Engineer: An exposed loop cysteine marks this site on a bacterial SUF system NifU family Fe-S cluster assembly protein.

The target is: MDRHPDPDRAGGVPGAASPETPPLSSLFQQLVLEHYKKPRNRGELPGADVDVRMNNPSCGDTVRLQLRFDSDRIAEARFLGDGCSISQASVSMMTQVLEGKTVAEARGLIERMKAMMRGDADAARDKALGDLRALAGVHRFPVRVRCALLGWNALEEALRQAFG

The starting 80-residue minibinder is: SDEEERIRLLGLFYDMLDAYRKYRKQGKTDFPLRMLNDIKEGMVRLRDETESEYLREEAITFIAILMKLRADMKEEAAAQ

Computed backbone of the complex, before any changes:
């Protein structure tokens, strides 16, 4: 038996951002597909402050994450890499939510993303994750969890290199 | 169960997207549609056989997504 939408159903527009949208909804898959087909912030970042490469040996996925900081804020994020649909969508969504965030906020998002990948329902509804909530059901596919976290591991390492 | 079947089909969908990505990296655009059609057939069966209104609506929506994706893949191949 799957969860049904909240009975209150406040009449919101169907879509990935609704707190009532169940994990693995078909609308979430449409959002994953969009980011896979048209990734955001893909490319090199001239003048990057940090440049991190990570790989997933299980599937051969790779990511290169470049960040530029303005004081304690992430001013720009770009990525390259070769990876599965889940890893590409995850990194694409990640770069969008990171813009303008402080390092502290970005570290918080890392923890929320990890919680969501462990199946935490509150994390799956957290508006701070934005489009990433479309990945809430990925925890049902243990092999894909590594894909979804690859870019986030790169972010964690980038923040460590830059700020400790 | 019907939900377990839906989850299995979604896993195959991700596998198909990965295969499609690898195929296109070889410079090819005529990706064989067997995997997509198999997933669609599974969702059609779920739509038609499930007693869950929720799962029926989910299958209907996903079939539409698959049909759009298939059309895009065919259009890409024809442009070759």
């Amino acid at each position: 038996m799957d969860r049904h939408p909240d009975p209150d159903r406040a009449g919101g527009v169907p879509g990935a951002a609704s707190p009532e949208t169940p994990p693995l909804s078909s609308l979430f898959q449409q959002l994953v597909l969009e980011h896979y087909k048209k990734p955001r912030n893909r490319g090199e970042l001239p003048g990057a402050d940090v440049d991190v490469r990570m790989n997933n040996p299980s599937c051969g996925d790779t990511v290169r994450l470049q960040l530029r900081f303005d004081s304690d804020r992430i001013a720009e994020a770009r990525f390259l890499g070769d990876g599965c649909s889940i890893s590409q969508a995850s990194v694409s969504m990640m770069t969008q939510v990171l813009e303008g965030k402080t390092v502290a906020e970005a570290r918080g998002l890392i923890e929320r993303m990890k919680a969501m990948m462990r199946g935490d329902a509150d994390a799956a509804r957290d508006k701070a994750l934005g489009d990433l909530r479309a990945l809430a059901g990925v925890h049902r596919f243990p092999v894909r969890v590594r894909c979804a976290l690859l870019g986030w591991n790169a972010l964690e390492e980038a923040l460590r290199q830059a700020f400790g | 169960s019907d939900e377990e079947e839906r989850i299995r089909l979604l896993g195959l969908f991700y596998d198909m997207l990965d295969a499609y990505r690898k195929y296109r990296k070889q410079g090819k655009t005529d990706f064989p549609l067997r995997m997509l059609n198999d997933i669609k057939e599974g969702m059609v069966r779920l739509r038609d056989e499930t007693e869950s209104e929720y799962l029926r609506e989910e299958a209907i929506t996903f079939i539409a997504i698959l049909m759009k994706l298939r059309a895009d893949m065919k259009e890409e191949a024809a442009a070759q």

Analyst: Every structure and binding outcome here is computed, and none is measured. The binder's first helix runs past that cysteine, C84, while its third lies along the target from S25 to K37.

Engineer: Does the F13T, E58S variant retain, exceed or fall short of the starting design's binding?

Analyst: It falls far short in the prediction, with no reliable placement. Binder F13 only grazes target Q29, whereas E58 hydrogen-bonds to target S26. Serine may be too short for those bonds, but either swap could be responsible.

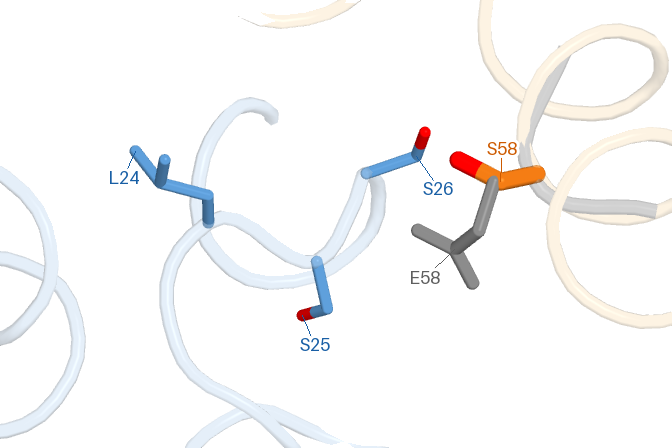
E58S laid onto the earlier pose near target L24, S25 and S26, with the old side chain gray, the new orange and target residues blue. Here and below, any dashes link polar atoms that lie close in one sampled model; the text counts only contacts that most of the models share.

Engineer: Would you keep the L10I variant or drop it?

Analyst: Keep it; predicted binding improves, making it the running best. This first-helix position retains target L24 and Q29 and adds F141. Isoleucine branches nearer the backbone, which may fit that largely hydrophobic patch better.

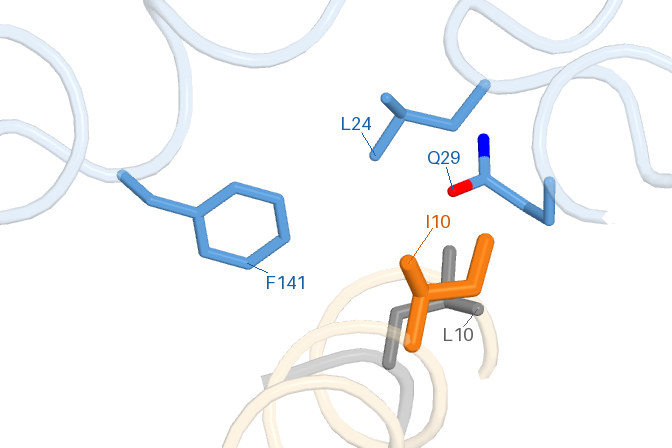
L10I beside target L24, Q29 and F141.

Engineer: Does the R21M variant bind less well than the running best?

Analyst: No, about as well in the model, so it isn't carried forward. Methionine gives up a salt bridge to target D82 but keeps Y36, touches G83 and removes a positive charge near target R42. Those effects may cancel.

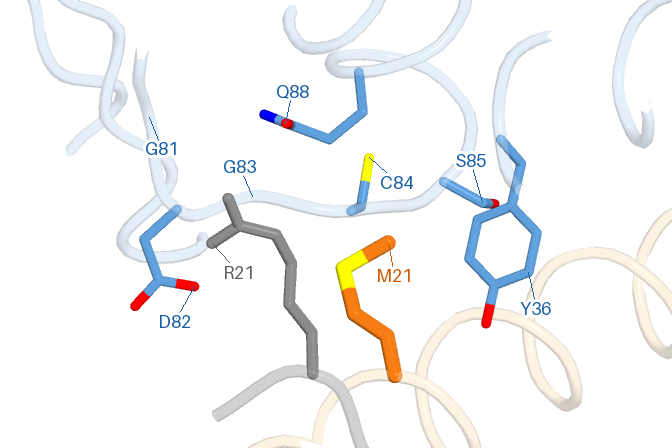
R21M beside target Y36, D82 and G83.

Engineer: Is the E58D variant worse at binding?

Analyst: No, it is predicted to be equivalent, and the running best stands. The shorter acid makes the same hydrogen bonds to target S26, so glutamate's extra reach seems unnecessary.

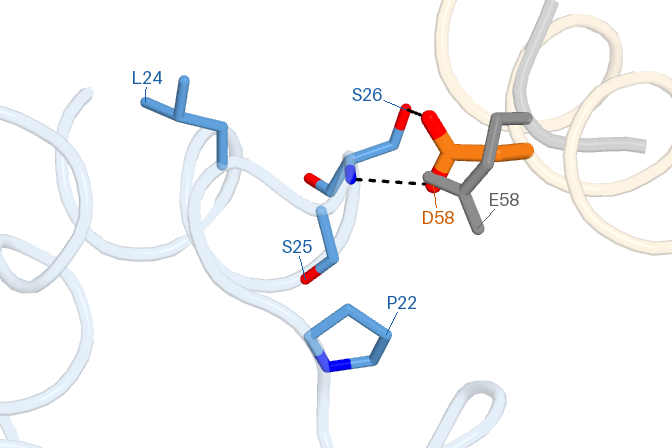
E58D beside target S25 and S26.

Engineer: Does the E53K variant retain, exceed or fall short of the running best's binding?

Analyst: It retains it, as computed, and isn't adopted. Neither side chain at this third-helix position holds a lasting target contact, which probably explains why reversing the charge matters little.

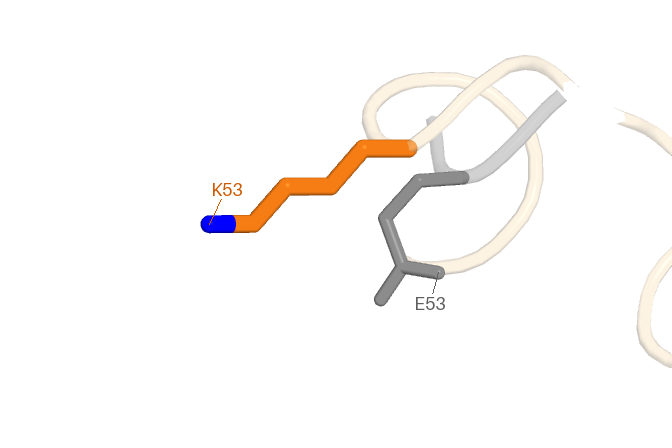
E53K, with no target residue close enough to draw.

Engineer: Would you keep or drop the R21E, F62R variant?

Analyst: Drop it; predicted binding suffers badly, and no dependable pose emerges. Glutamate would face target D82 with like charge, while arginine replaces a ring resting on target S26 and Q29. Either could do the damage.

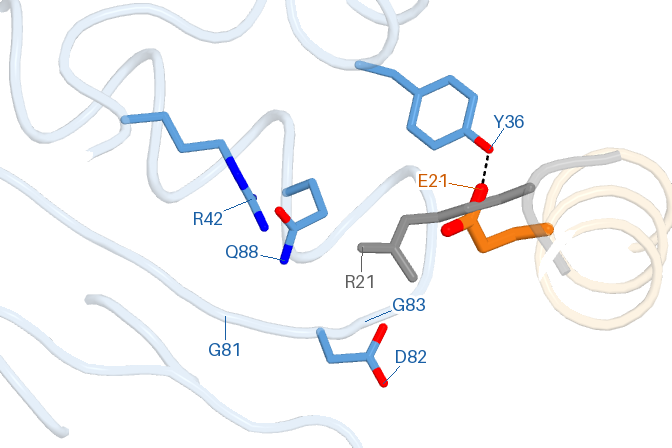
R21E beside target Y36, R42 and D82.

Engineer: Does the R6W, D15S, Y20H, E58D variant bind less well?

Analyst: No, it is modelled to bind better and becomes the running best. W6 keeps the hydrogen bond to target L24's backbone, S15 trades a salt bridge with target R144 for a hydrogen bond, H20 newly brushes target Y36, and D58 holds target S26. These modest changes don't clearly explain the gain, and E58D alone is neutral.

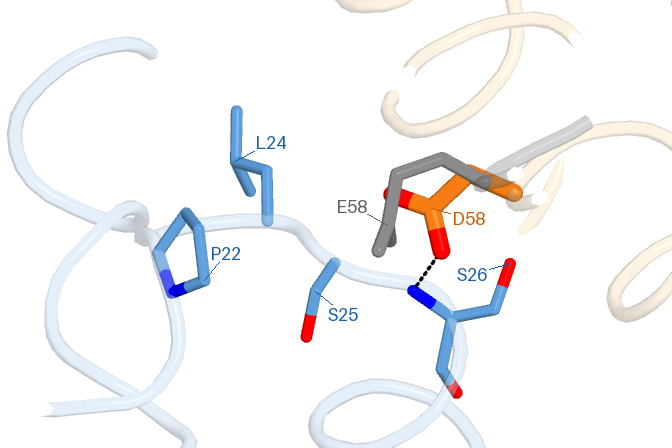
E58D beside target P22, L24, S25 and S26.

Engineer: Is the I7A variant worse than the running best?

Analyst: No, its expected binding is equivalent, and I7 stays. Alanine loses most of isoleucine's packing against target L24, R140 and F141, so that packing appears dispensable here.

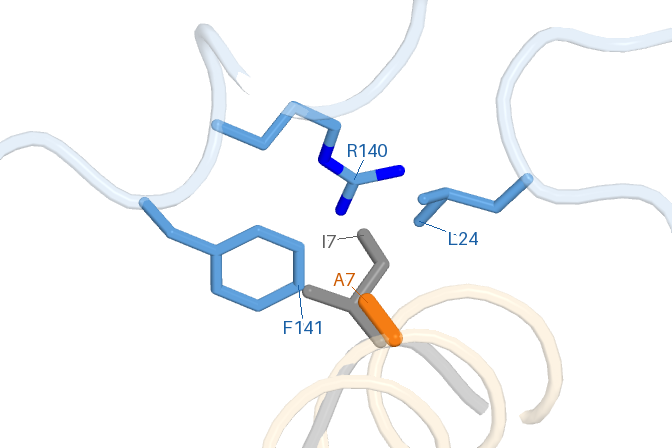
I7A beside target L24, R140 and F141.

Engineer: Does the R21M, L69F variant match, exceed or fall short of the running best?

Analyst: It exceeds it in predicted binding, and both swaps carry forward. M21 lies against target Y36, C84, S85 and Q88, without arginine's charge near R42. F69 extends leucine's contact with target L33 to Y36 and K37, and binder M73 also gains K37. Broader nonpolar coverage plausibly helps, but R21M's earlier neutral result comes from a different background, so F69 can't take sole credit.

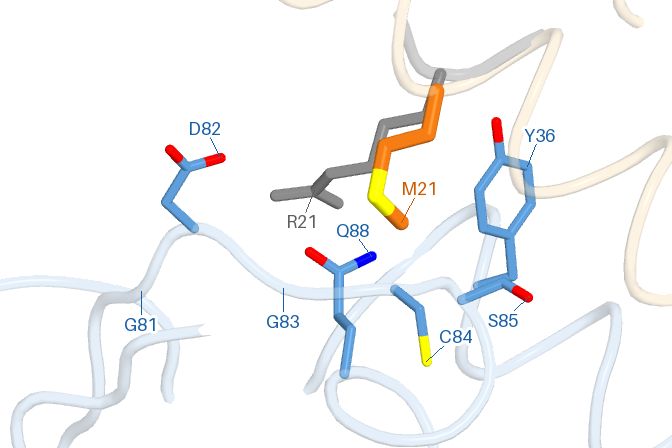
R21M beside target Y36, C84, S85 and Q88.

Engineer: Would you keep the D18N, Y54V variant?

Analyst: Drop it; computed binding suffers greatly, and the binder sits differently. D18 touches target C84, hydrogen-bonds to S85 and pairs with R144; uncharged asparagine keeps none of this. Y54 only skims target S25, and V54 meets target V143 in the new pose. Losing the acid is the likelier cause, though it isn't isolated.

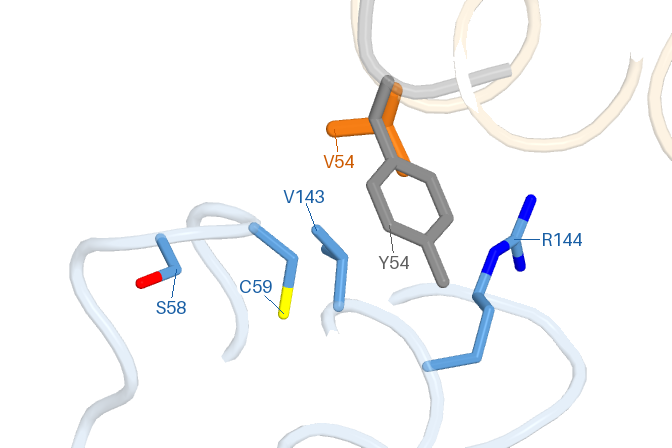
Y54V, with the old binder laid onto the new pose, near target C59, V143 and R144.

Engineer: Does the L17D variant bind less well?

Analyst: Yes, far less well by prediction. L17 nestles against target L33, Y36 and S85, where burying a charge is probably costly. The binder takes another pose, with D17 forming a salt bridge to target R140.

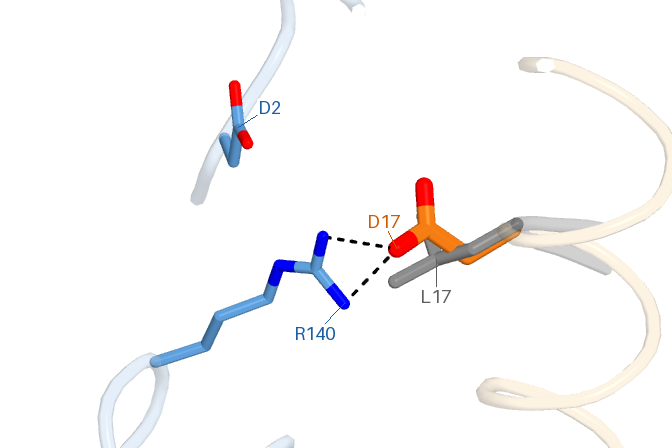
L17D, with the old binder laid onto the new pose, near target D2 and R140.

Engineer: Is the M21F, I65K variant worse at binding?

Analyst: Yes, it is predicted to be much worse, with no trustworthy pose. A rigid ring may not fit where flexible methionine lies between target Y36 and C84, and lysine brings charge to isoleucine's seat on target S26 and Q30. Their effects can't be separated.

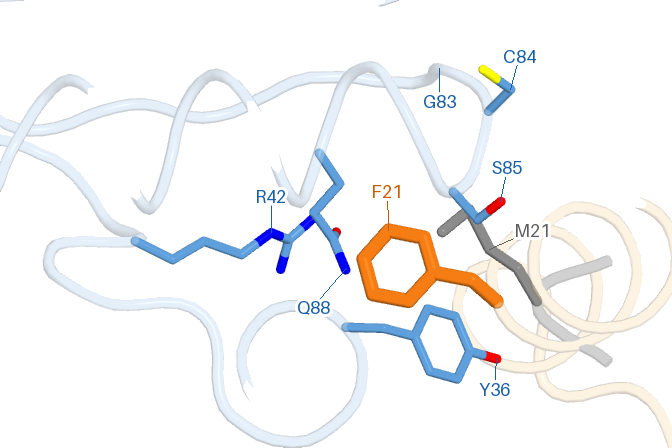
M21F laid onto the earlier pose near target Y36, C84, S85 and Q88.

Engineer: Does the D18G, Y54S variant retain, exceed or fall short of the running best's binding?

Analyst: It falls far short in the model, which can't place it convincingly. Glycine removes the acid linking target S85 and R144 and may loosen the first helix. Binder Y54, at the edge by target S25, again changes too, so blaming position 18 remains an inference.

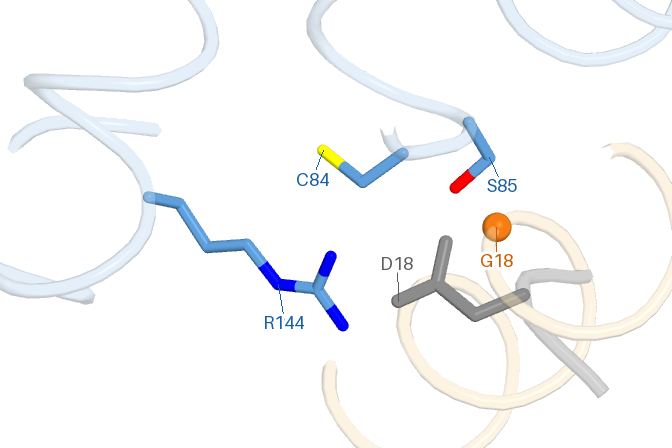
D18G laid onto the earlier pose near target C84, S85 and R144.

Engineer: Would you keep or drop the W6F, Y14M, R24E, A64N variant?

Analyst: Drop it; expected binding falls sharply and the pose shifts. M14 still touches target I86 and F141 but loses tyrosine's hydrogen bond to Q29, and F6 rests on target L24 without bonding to its backbone. Binder positions 24 and 64 make little or no contact either way, so suspicion leans toward the other swaps.

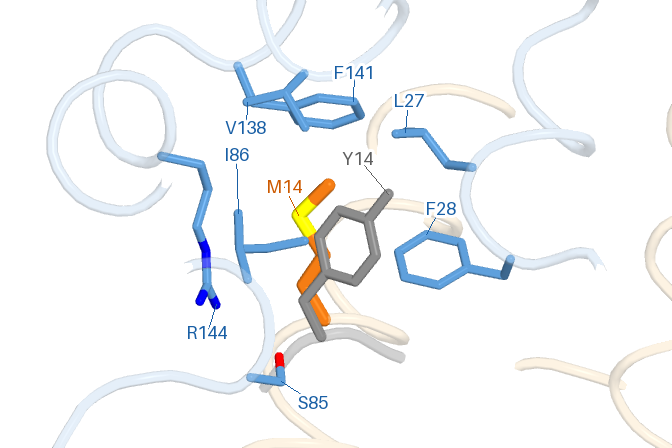
Y14M beside target F28, I86, F141 and R144.

Engineer: Does the Y14D, F69Y variant bind less well?

Analyst: Yes, far less well as computed, with no settled pose. Aspartate puts charge where tyrosine covers hydrophobic target I86 and F141. That seems harsher than adding a hydroxyl near target L33, Y36 and K37, though both may contribute.

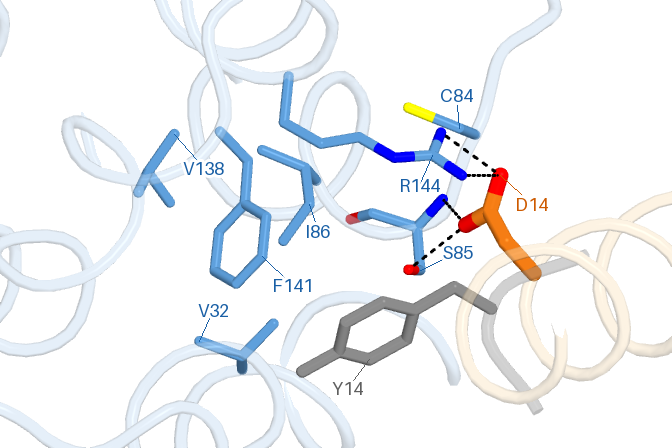
Y14D beside target I86, F141 and R144.

Engineer: Is the W6F, Y14E variant worse than the running best?

Analyst: Yes, far worse in predicted binding. E14 gains a salt bridge to target R144 but gives up Q29, I86 and F141. The pose shifts, F6 lacks the hydrogen bond to target L24, and binder L17 leaves target L33. The tyrosine looks important, although it never changes alone.

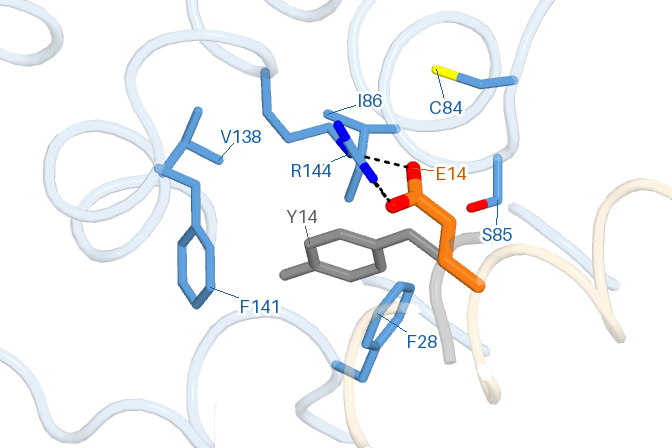
Y14E beside target F28, I86, F141 and R144.

Engineer: Which design comes out best overall?

Analyst: The one carrying R6W, L10I, D15S, Y20H, R21M, E58D and L69F. It is predicted to bind far better than the start, with a confidently modelled interface.

Its sequence is: SDEEEWIRLIGLFYSMLDAHMKYRKQGKTDFPLRMLNDIKEGMVRLRDETESEYLREDAITFIAILMKFRADMKEEAAAQ

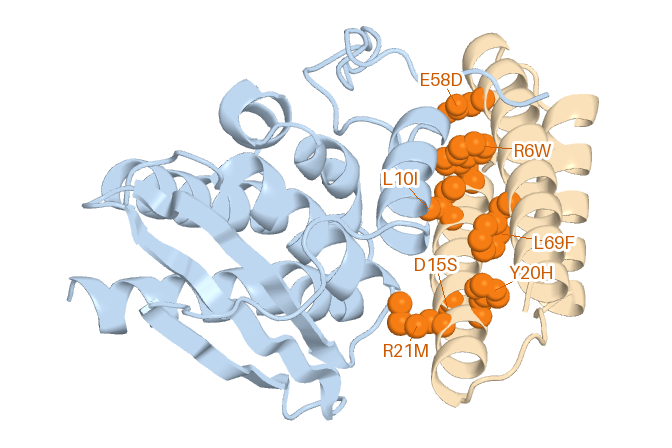
The final complex, with the target pale blue, the binder pale orange and side chains that differ from the start as orange spheres.

Engineer: What does this target want from a binder?

Analyst: On the first helix, the predictions favor isoleucine at 10 against target L24 and F141, and leucine at 17 against target L33 and Y36. Combined swaps also suggest tyrosine at 14 for target Q29, I86 and F141, aspartate at 18 for target S85 and R144, and flexible methionine at 21 beside target C84.

On the third helix, they favor either acid at 58 for target S26 and, less certainly, nonpolar side chains at 62, 65 and 69. Binder positions 7 and 53 tolerate the swaps tried. Avoid an acid at 17, and probably charge at 14, 62 or 65 or loss of the acid at 18. In these models, a new salt bridge doesn't make up for lost central packing.